Scientist: Which surface does this antibody Fv cover on the HTH binding protein from Gaiavirus?

The target is: MPQFIDDPRWSTENVSKIMQHNGIHSPADLAKAIPISRATLYRAFGTNWSGRATERLVEAIAVRFRVPSYLLVKESPCSAPQPTKRPESGKRNRSGSRGDR

The starting design is: VH: EVQLVESGGGLVQPGGSLRLSCAASGFTFDDYSMSWVRQAPGKGLEWVSLIIAPLGVIYYADSVKGRFTISRDNSKNTLYLQMNSLRAEDTAVYYCAREANTETADYFDVWGQGTLVTVSS VL: DIQMTQSPSSLSASVGDRVTITCQASQDISTYLNWYQQKPGKAPKLLIYDATKLETGVPSRFSGSGSGTDFTFTISSLQPEDIATYYCQQSYSSSLTFGQGTKVEIK

Predicted starting complex, target first:
């Protein structure tokens, strides 16, 4: 990626659908499902699962919910359209609330 | 009552095609990921394909990739499996299975009765 | 693909016996492991999910343990209605796999 491109924004539509489907109503609920702290998740998400996405958070959500990363973010205007490869298989860790991964 | 009912099985020649259906009732179909699992006569269970709610992300077993297509019609509460280029080793009972809707675990909590597909000359 | 190897392939035991089945994953799958029971001519039925958690309505004589690569399924006191084939299944990968099954019979 060119060094002048900001972090992408969450795809609020797709992220909120995934969260609602999984009974996740807040960043605190999400912290139960992925190995990221409540504080980090509250900073990452604005109202209704909005805000800027970091690579680490996108990957954690993609792994837990078995979705390709490109579905979780809005495409940057500076990025050329390219075919993206879906993960053929995802690998998951339990949330930080379980702690033993 | 939660139910899954498969249909569309039968006898087909090698290289032929067949479409399976799974009618769902007693739950909000849109909210659940769905799968096909098969079992050859006298053999164990083999996962075939999965379609993940809510975004419709699809995964296939390597043995069927490129030949089988999973799909769903949420307005009809129906899951489908289009099977093309059928081979003798595709002979099996095909089960429709619902994946439980939980925040922390994935497992098949409801299964249909199965429909038999026989691929034979 | 993650390979799931069950042991034994079959067993024969008396009513009241403790029955133990093992399942080994080809890589660490944490606790993403489920156990299903399949009686002859019937669809599979979930017994245990997330390695250790008993599904609603499943008798307490069934239990599961383990994490990582080595998992154990136990019937504490075998009953006649427990004649079935038992399967482990990993849900760690999006490419799901089952063990080959363990057939349990009464002597």

Colleague: It covers a patch of helices and loops that mixes hydrophobic and basic side chains. The heavy chain, HC, lays CDR-H2 across target K17, I18, H21 and P68, while acidic residues in CDR-H3 pair with target R64 and R66. The light chain, LC, reaches target R94. Numbering is sequential along each chain. Every structure and outcome here reflects a computational model's picture of the interface, with no laboratory measurement behind it.

Scientist: Let's compare each mutant with the best design so far, the parent. What does LC T31D do in CDR-L1?

Colleague: Predicted affinity is far lower. The threonine hydrogen-bonds to target R94, and the mutant has no reliable placement. An aspartate near an arginine sounds attractive, so the contacts don't explain this result.

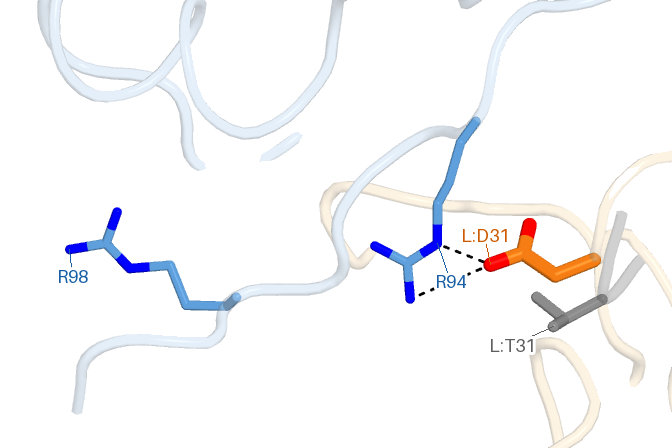
LC T31D is shown near target R94 and R98, with the old side chain gray, the new one orange and target residues blue. Only one of the repeated predictions is pictured each time, with dashes for its possible hydrogen bonds; the text follows the consensus of the predictions, so the two can differ.

Scientist: What about HC I52L, in CDR-H2?

Colleague: It outperforms the parent in silico and takes its place. Both side chains rest against target R66, but the binding pose shifts. Leucine branches farther from the backbone, which may let the loop settle more comfortably against the arginine.

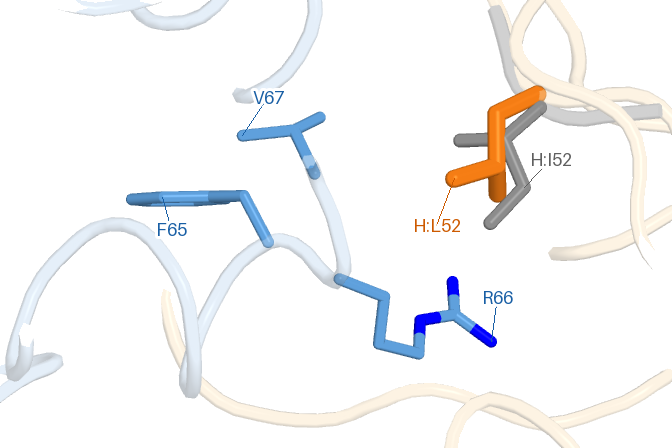
HC I52L is shown with target F65, R66 and V67.

Scientist: And HC A53S+P54Q+E103S, spanning CDR-H2 and CDR-H3?

Colleague: That is expected to be a much weaker binder. HC 53 still only grazes target H21. Glutamine keeps the proline's contacts with target I18 and H21 but loses K17. Serine at HC 103 retains the contact with target I24 and the backbone hydrogen bond to R64, while removing a negative charge near target D29. The pose also moves, and no single swap can be blamed.

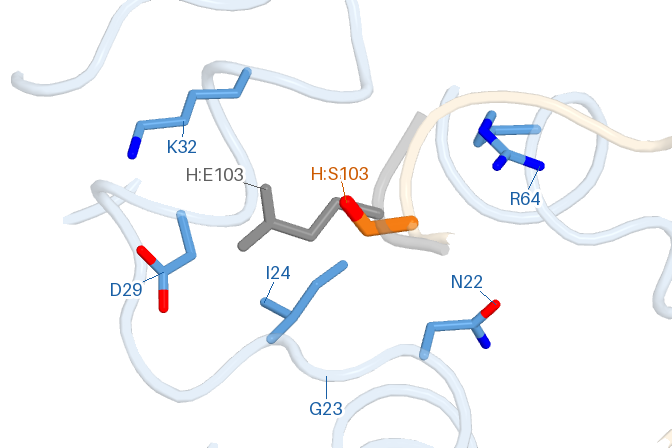
HC E103S is shown with target I24, D29, K32 and R64.

Scientist: How does LC S91W fare in CDR-L3?

Colleague: It is inferior by the score. Serine scarcely reaches target R66, whereas tryptophan lies against target R64. The large ring may crowd an arginine that already pairs with HC D106, so an added contact need not help.

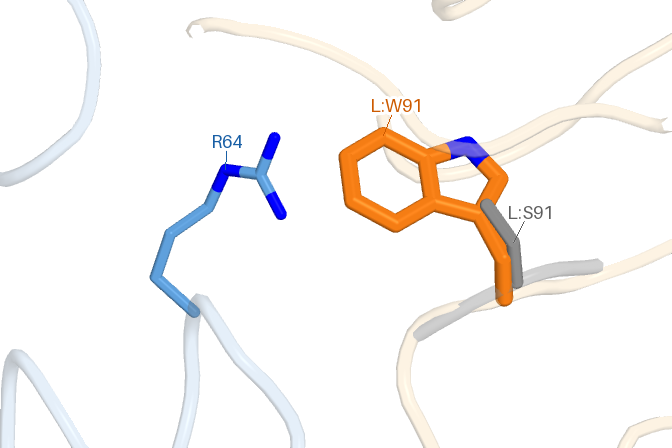
LC S91W is shown beside target R64.

Scientist: What happens with HC Y59F+T104N+D106N, in CDR-H2 and CDR-H3?

Colleague: It underperforms badly in silico. In the parent, HC Y59 hydrogen-bonds to the backbone of target R66, HC T104 touches target K32, and HC D106 forms salt bridges with target R64 and R66. The mutant cannot be placed with confidence. Losing the hydroxyl and the charge could both matter, but their effects are entangled here.

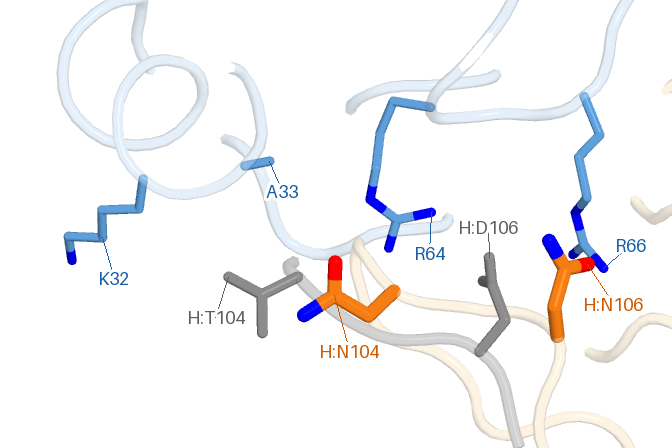
HC T104N+D106N is overlaid on the parent's pose beside target K32, A33, R64 and R66.

Scientist: What about LC Y32Q, in CDR-L1?

Colleague: Predicted affinity is higher, and this becomes the parent. Tyrosine leans on target R64 in the current pose, while glutamine hardly meets it. Elsewhere, HC N101 gains a hydrogen bond to target N22. Less bulk beside target R64 may give CDR-H3 room to settle.

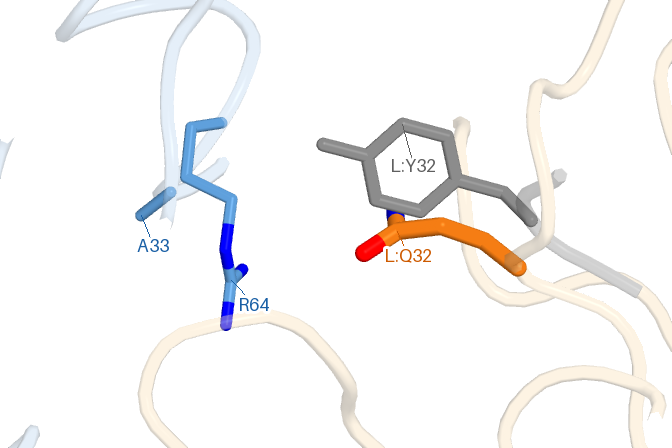
LC Y32Q is shown with target A33 and R64.

Scientist: And LC L96K, in CDR-L3?

Colleague: It is far inferior by the score. Leucine only brushes target R66, and with lysine no dependable pose emerges. A positive charge so near that arginine is plausibly repulsive.

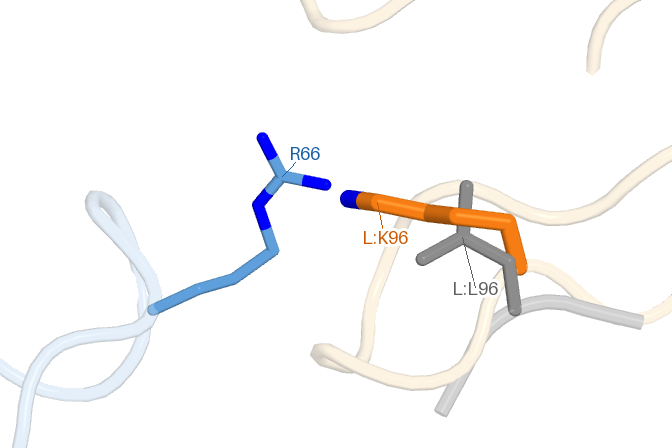
LC L96K is overlaid on the parent's pose beside target R66.

Scientist: What does HC E103A do in CDR-H3?

Colleague: Predicted affinity is about the same, so the parent stays. Alanine preserves the contact with target I24 and the backbone bond to R64, and adds a backbone-to-backbone hydrogen bond with target N22. LC S94 gains contact with target R66, but HC N101 loses its bond to target N22, and LC Y92 leaves target V63. The glutamate side chain seems dispensable.

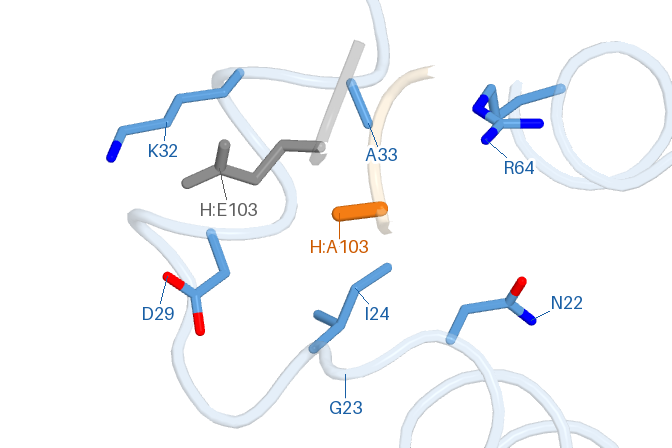
HC E103A is shown with target N22, I24, D29 and R64.

Scientist: How about HC D31Y, in CDR-H1?

Colleague: It roughly ties with the parent in silico and isn't kept. Aspartate bonds to target H21 through its own backbone. Tyrosine instead lies against that histidine and hydrogen-bonds to the histidine's backbone, while LC Y92 loses contact with target V63. The gain and loss may cancel.

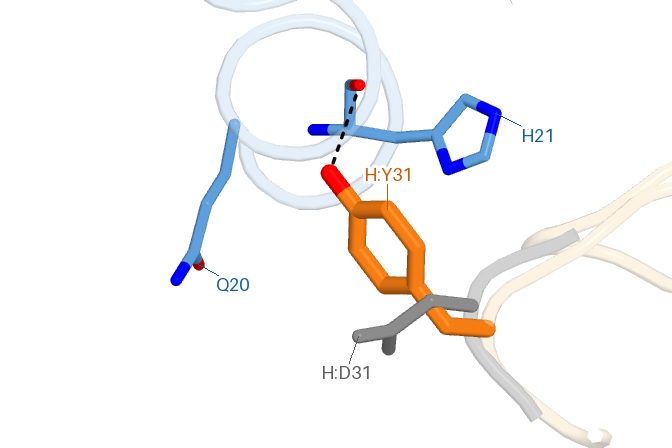
HC D31Y is shown with target Q20 and H21.

Scientist: What comes of HC A53G, in CDR-H2?

Colleague: A much weaker binder is expected. Either residue only skims target H21, but the pose shifts: HC P54 loses target I18, and HC N101 loses its hydrogen bonds to target H21 and N22. Glycine's flexibility may unsettle the loop, so a residue can matter even with little direct contact.

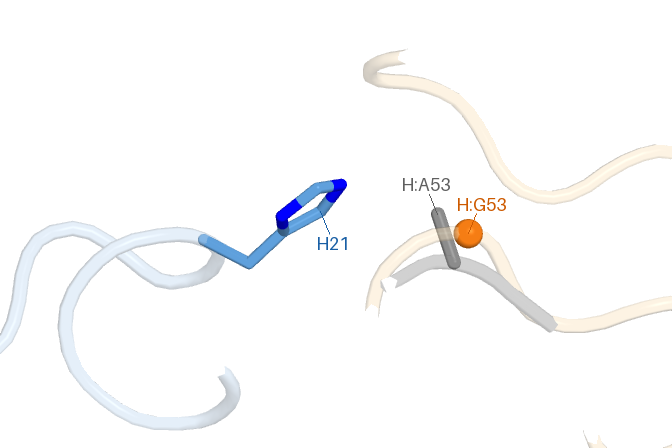
HC A53G is shown beside target H21.

Scientist: And HC N101A, in CDR-H3?

Colleague: It is about level by the score, leaving the parent in place. Asparagine hydrogen-bonds to target N22 and the backbone of H21, while alanine makes only glancing contact. Those bonds apparently add little, perhaps because water serves as well. That also casts doubt on the N22 bond as the reason LC Y32Q helps.

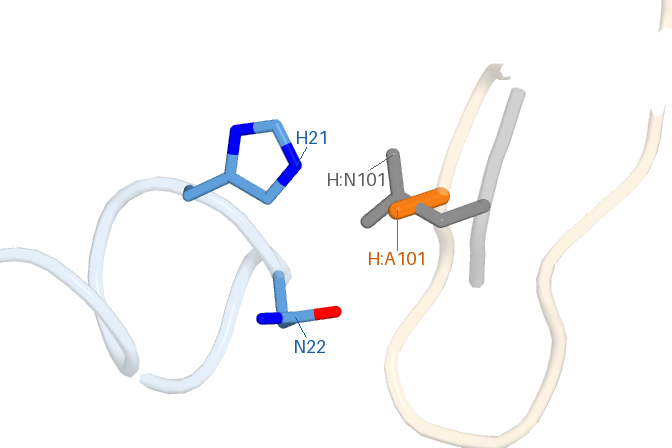
HC N101A is shown with target H21 and N22.

Scientist: What does HC Y59F do alone?

Colleague: Predicted affinity is far lower. Tyrosine rests against target R66 and hydrogen-bonds to its backbone. Phenylalanine keeps the ring without the hydroxyl, and the mutant's placement becomes uncertain, which suggests that this bond is an anchor. This swap could suffice to explain the earlier triple containing it, so the cost of HC D106N remains unknown.

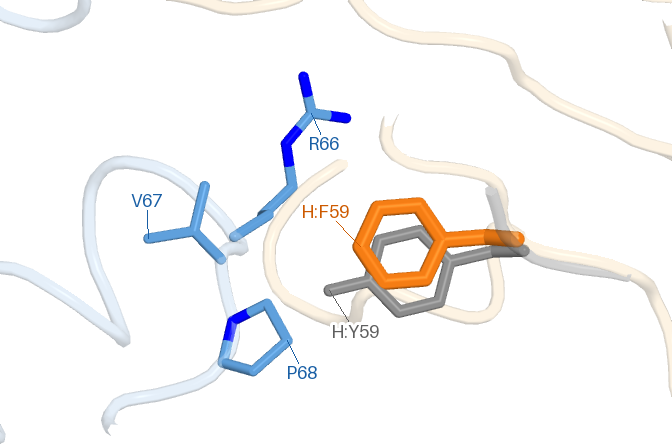
HC Y59F is overlaid on the parent's pose beside target R66, V67 and P68.

Scientist: What about reversing a charge with HC E103R?

Colleague: Performance in silico is essentially unchanged, and the swap isn't adopted. Arginine keeps the contact with target I24 and the backbone bond to R64. It adds a salt bridge to target D29 and a hydrogen bond to the backbone of G23, but also approaches the positive K32. With both charges nearby on the target, neither sign may have an advantage.

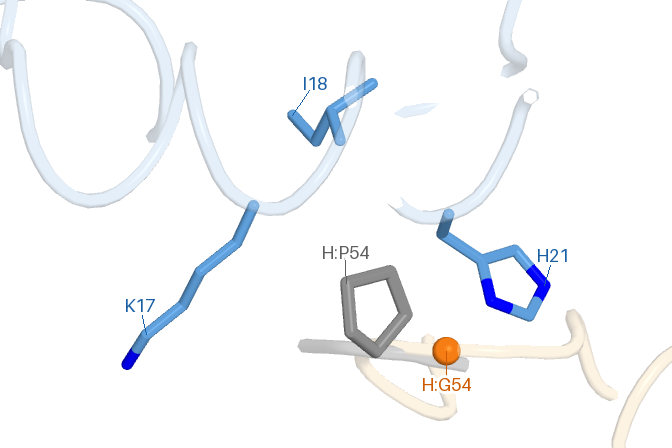
HC E103R is shown with target G23, I24, D29, K32 and R64.

Scientist: And HC P54G, in CDR-H2?

Colleague: It underperforms by a wide margin in silico. Proline nestles against target K17, I18 and H21, and the glycine mutant finds no convincing arrangement. Removing the ring takes away both a nonpolar surface and a backbone restraint, and either could account for the loss.

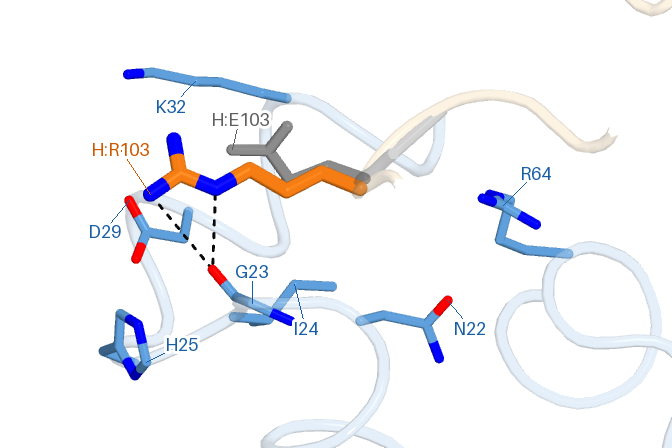
HC P54G is shown with target K17, I18 and H21.

Scientist: How does HC Y59A compare?

Colleague: It is greatly inferior by the score. Alanine lacks both the ring that meets target R66 and the hydroxyl that bonds to its backbone, and no trustworthy pose results. Together with the phenylalanine mutant, this points to a need for the whole tyrosine.

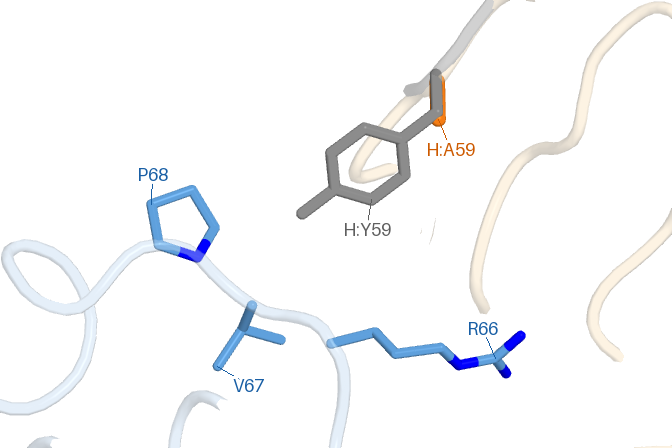
HC Y59A is overlaid on the parent's pose beside target R66, V67 and P68.

Scientist: What happens with HC P54E?

Colleague: It is expected to be a far weaker binder. Proline's fit against target K17, I18 and H21 gives way to an unresolved pose. Glutamate might in principle pair with the lysine, but this result, like the glycine one, suggests that a compact, rigid, nonpolar residue suits the site better.

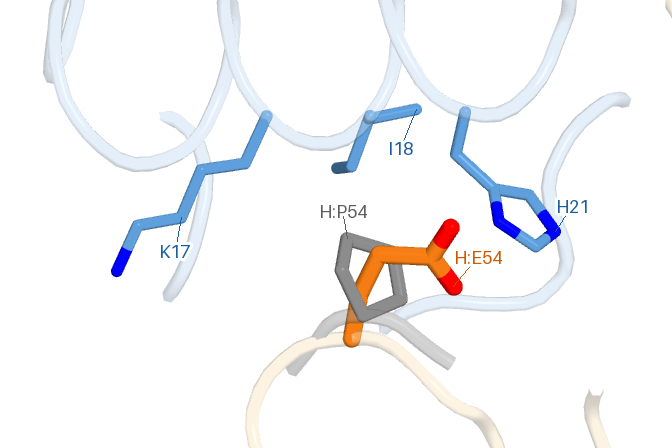
HC P54E is overlaid on the parent's pose beside target K17, I18 and H21.

Scientist: And HC A53V+N101D+E103A, across CDR-H2 and CDR-H3?

Colleague: It is superior by the score and becomes the parent. Valine sits against target H21, which alanine hardly reaches. Aspartate trades the asparagine's hydrogen bonds for close contact and a hydrogen bond with target H21, plus a salt bridge to R66. Alanine at HC 103 keeps its hold on target I24 and R64 and again adds the backbone bond with N22. Elsewhere, HC V57 gains target V67 and LC S94 gains target R66, while HC L55 loses target K17. Since HC E103A is neutral alone, the fuller contact and extra charge pairing are plausible causes, but neither is isolated.

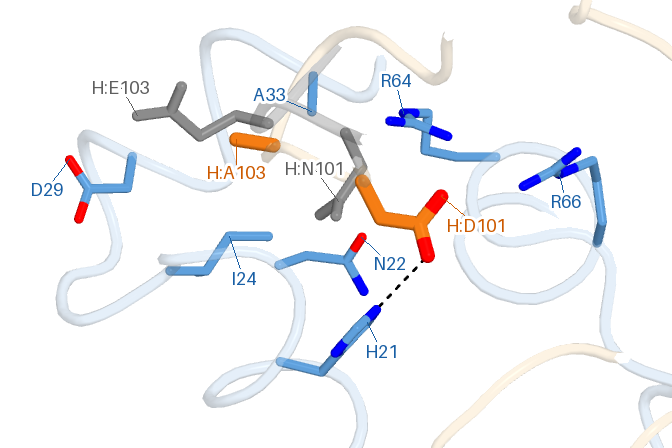
HC N101D+E103A is shown with target H21, N22, I24, R64 and R66.

Scientist: Which design is best overall?

Colleague: The one carrying HC I52L+A53V+N101D+E103A and LC Y32Q. Its predicted affinity is far higher than the starting design's, and its interface is modelled with confidence.

Its sequence is: VH: EVQLVESGGGLVQPGGSLRLSCAASGFTFDDYSMSWVRQAPGKGLEWVSLILVPLGVIYYADSVKGRFTISRDNSKNTLYLQMNSLRAEDTAVYYCAREADTATADYFDVWGQGTLVTVSS VL: DIQMTQSPSSLSASVGDRVTITCQASQDISTQLNWYQQKPGKAPKLLIYDATKLETGVPSRFSGSGSGTDFTFTISSLQPEDIATYYCQQSYSSSLTFGQGTKVEIK

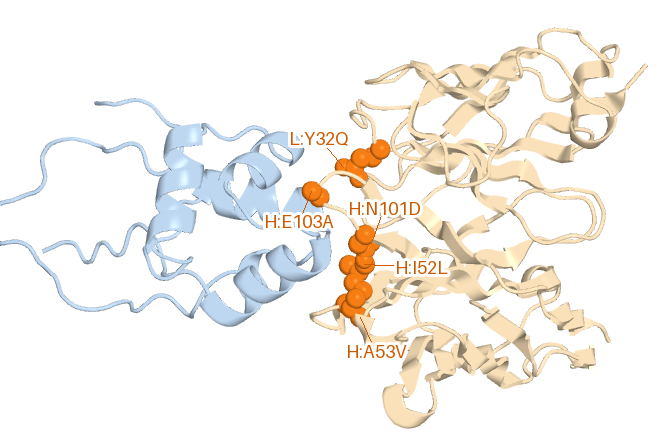
The whole final complex is shown with the target pale blue, the binder pale orange and side chains that differ from the start as orange spheres.

Scientist: So what does this target want from a binder?

Colleague: The predictions favor an interface carried by the heavy chain and centered on target R66. Tyrosine at HC 59 bonds to that residue's backbone, leucine at HC 52 lies against it, and acidic HC E99, D101 and D106 pair with its charge, with D106 also reaching target R64. The separate worth of each acid is untested.

Along the target helix bearing I18 and H21, they favor proline at HC 54, flanked in the best design by nonpolar V53 and L55. HC 103 tolerates alanine, glutamate or arginine, probably because its backbone does much of the work, and LC 32 does better with glutamine than tyrosine.

They disfavor glycine at HC 53 or 54, glutamate at HC 54, loss of the HC Y59 hydroxyl, aspartate at LC 31, tryptophan at LC 91 and lysine at LC 96. Extra contacts alone are no guarantee of higher predicted affinity.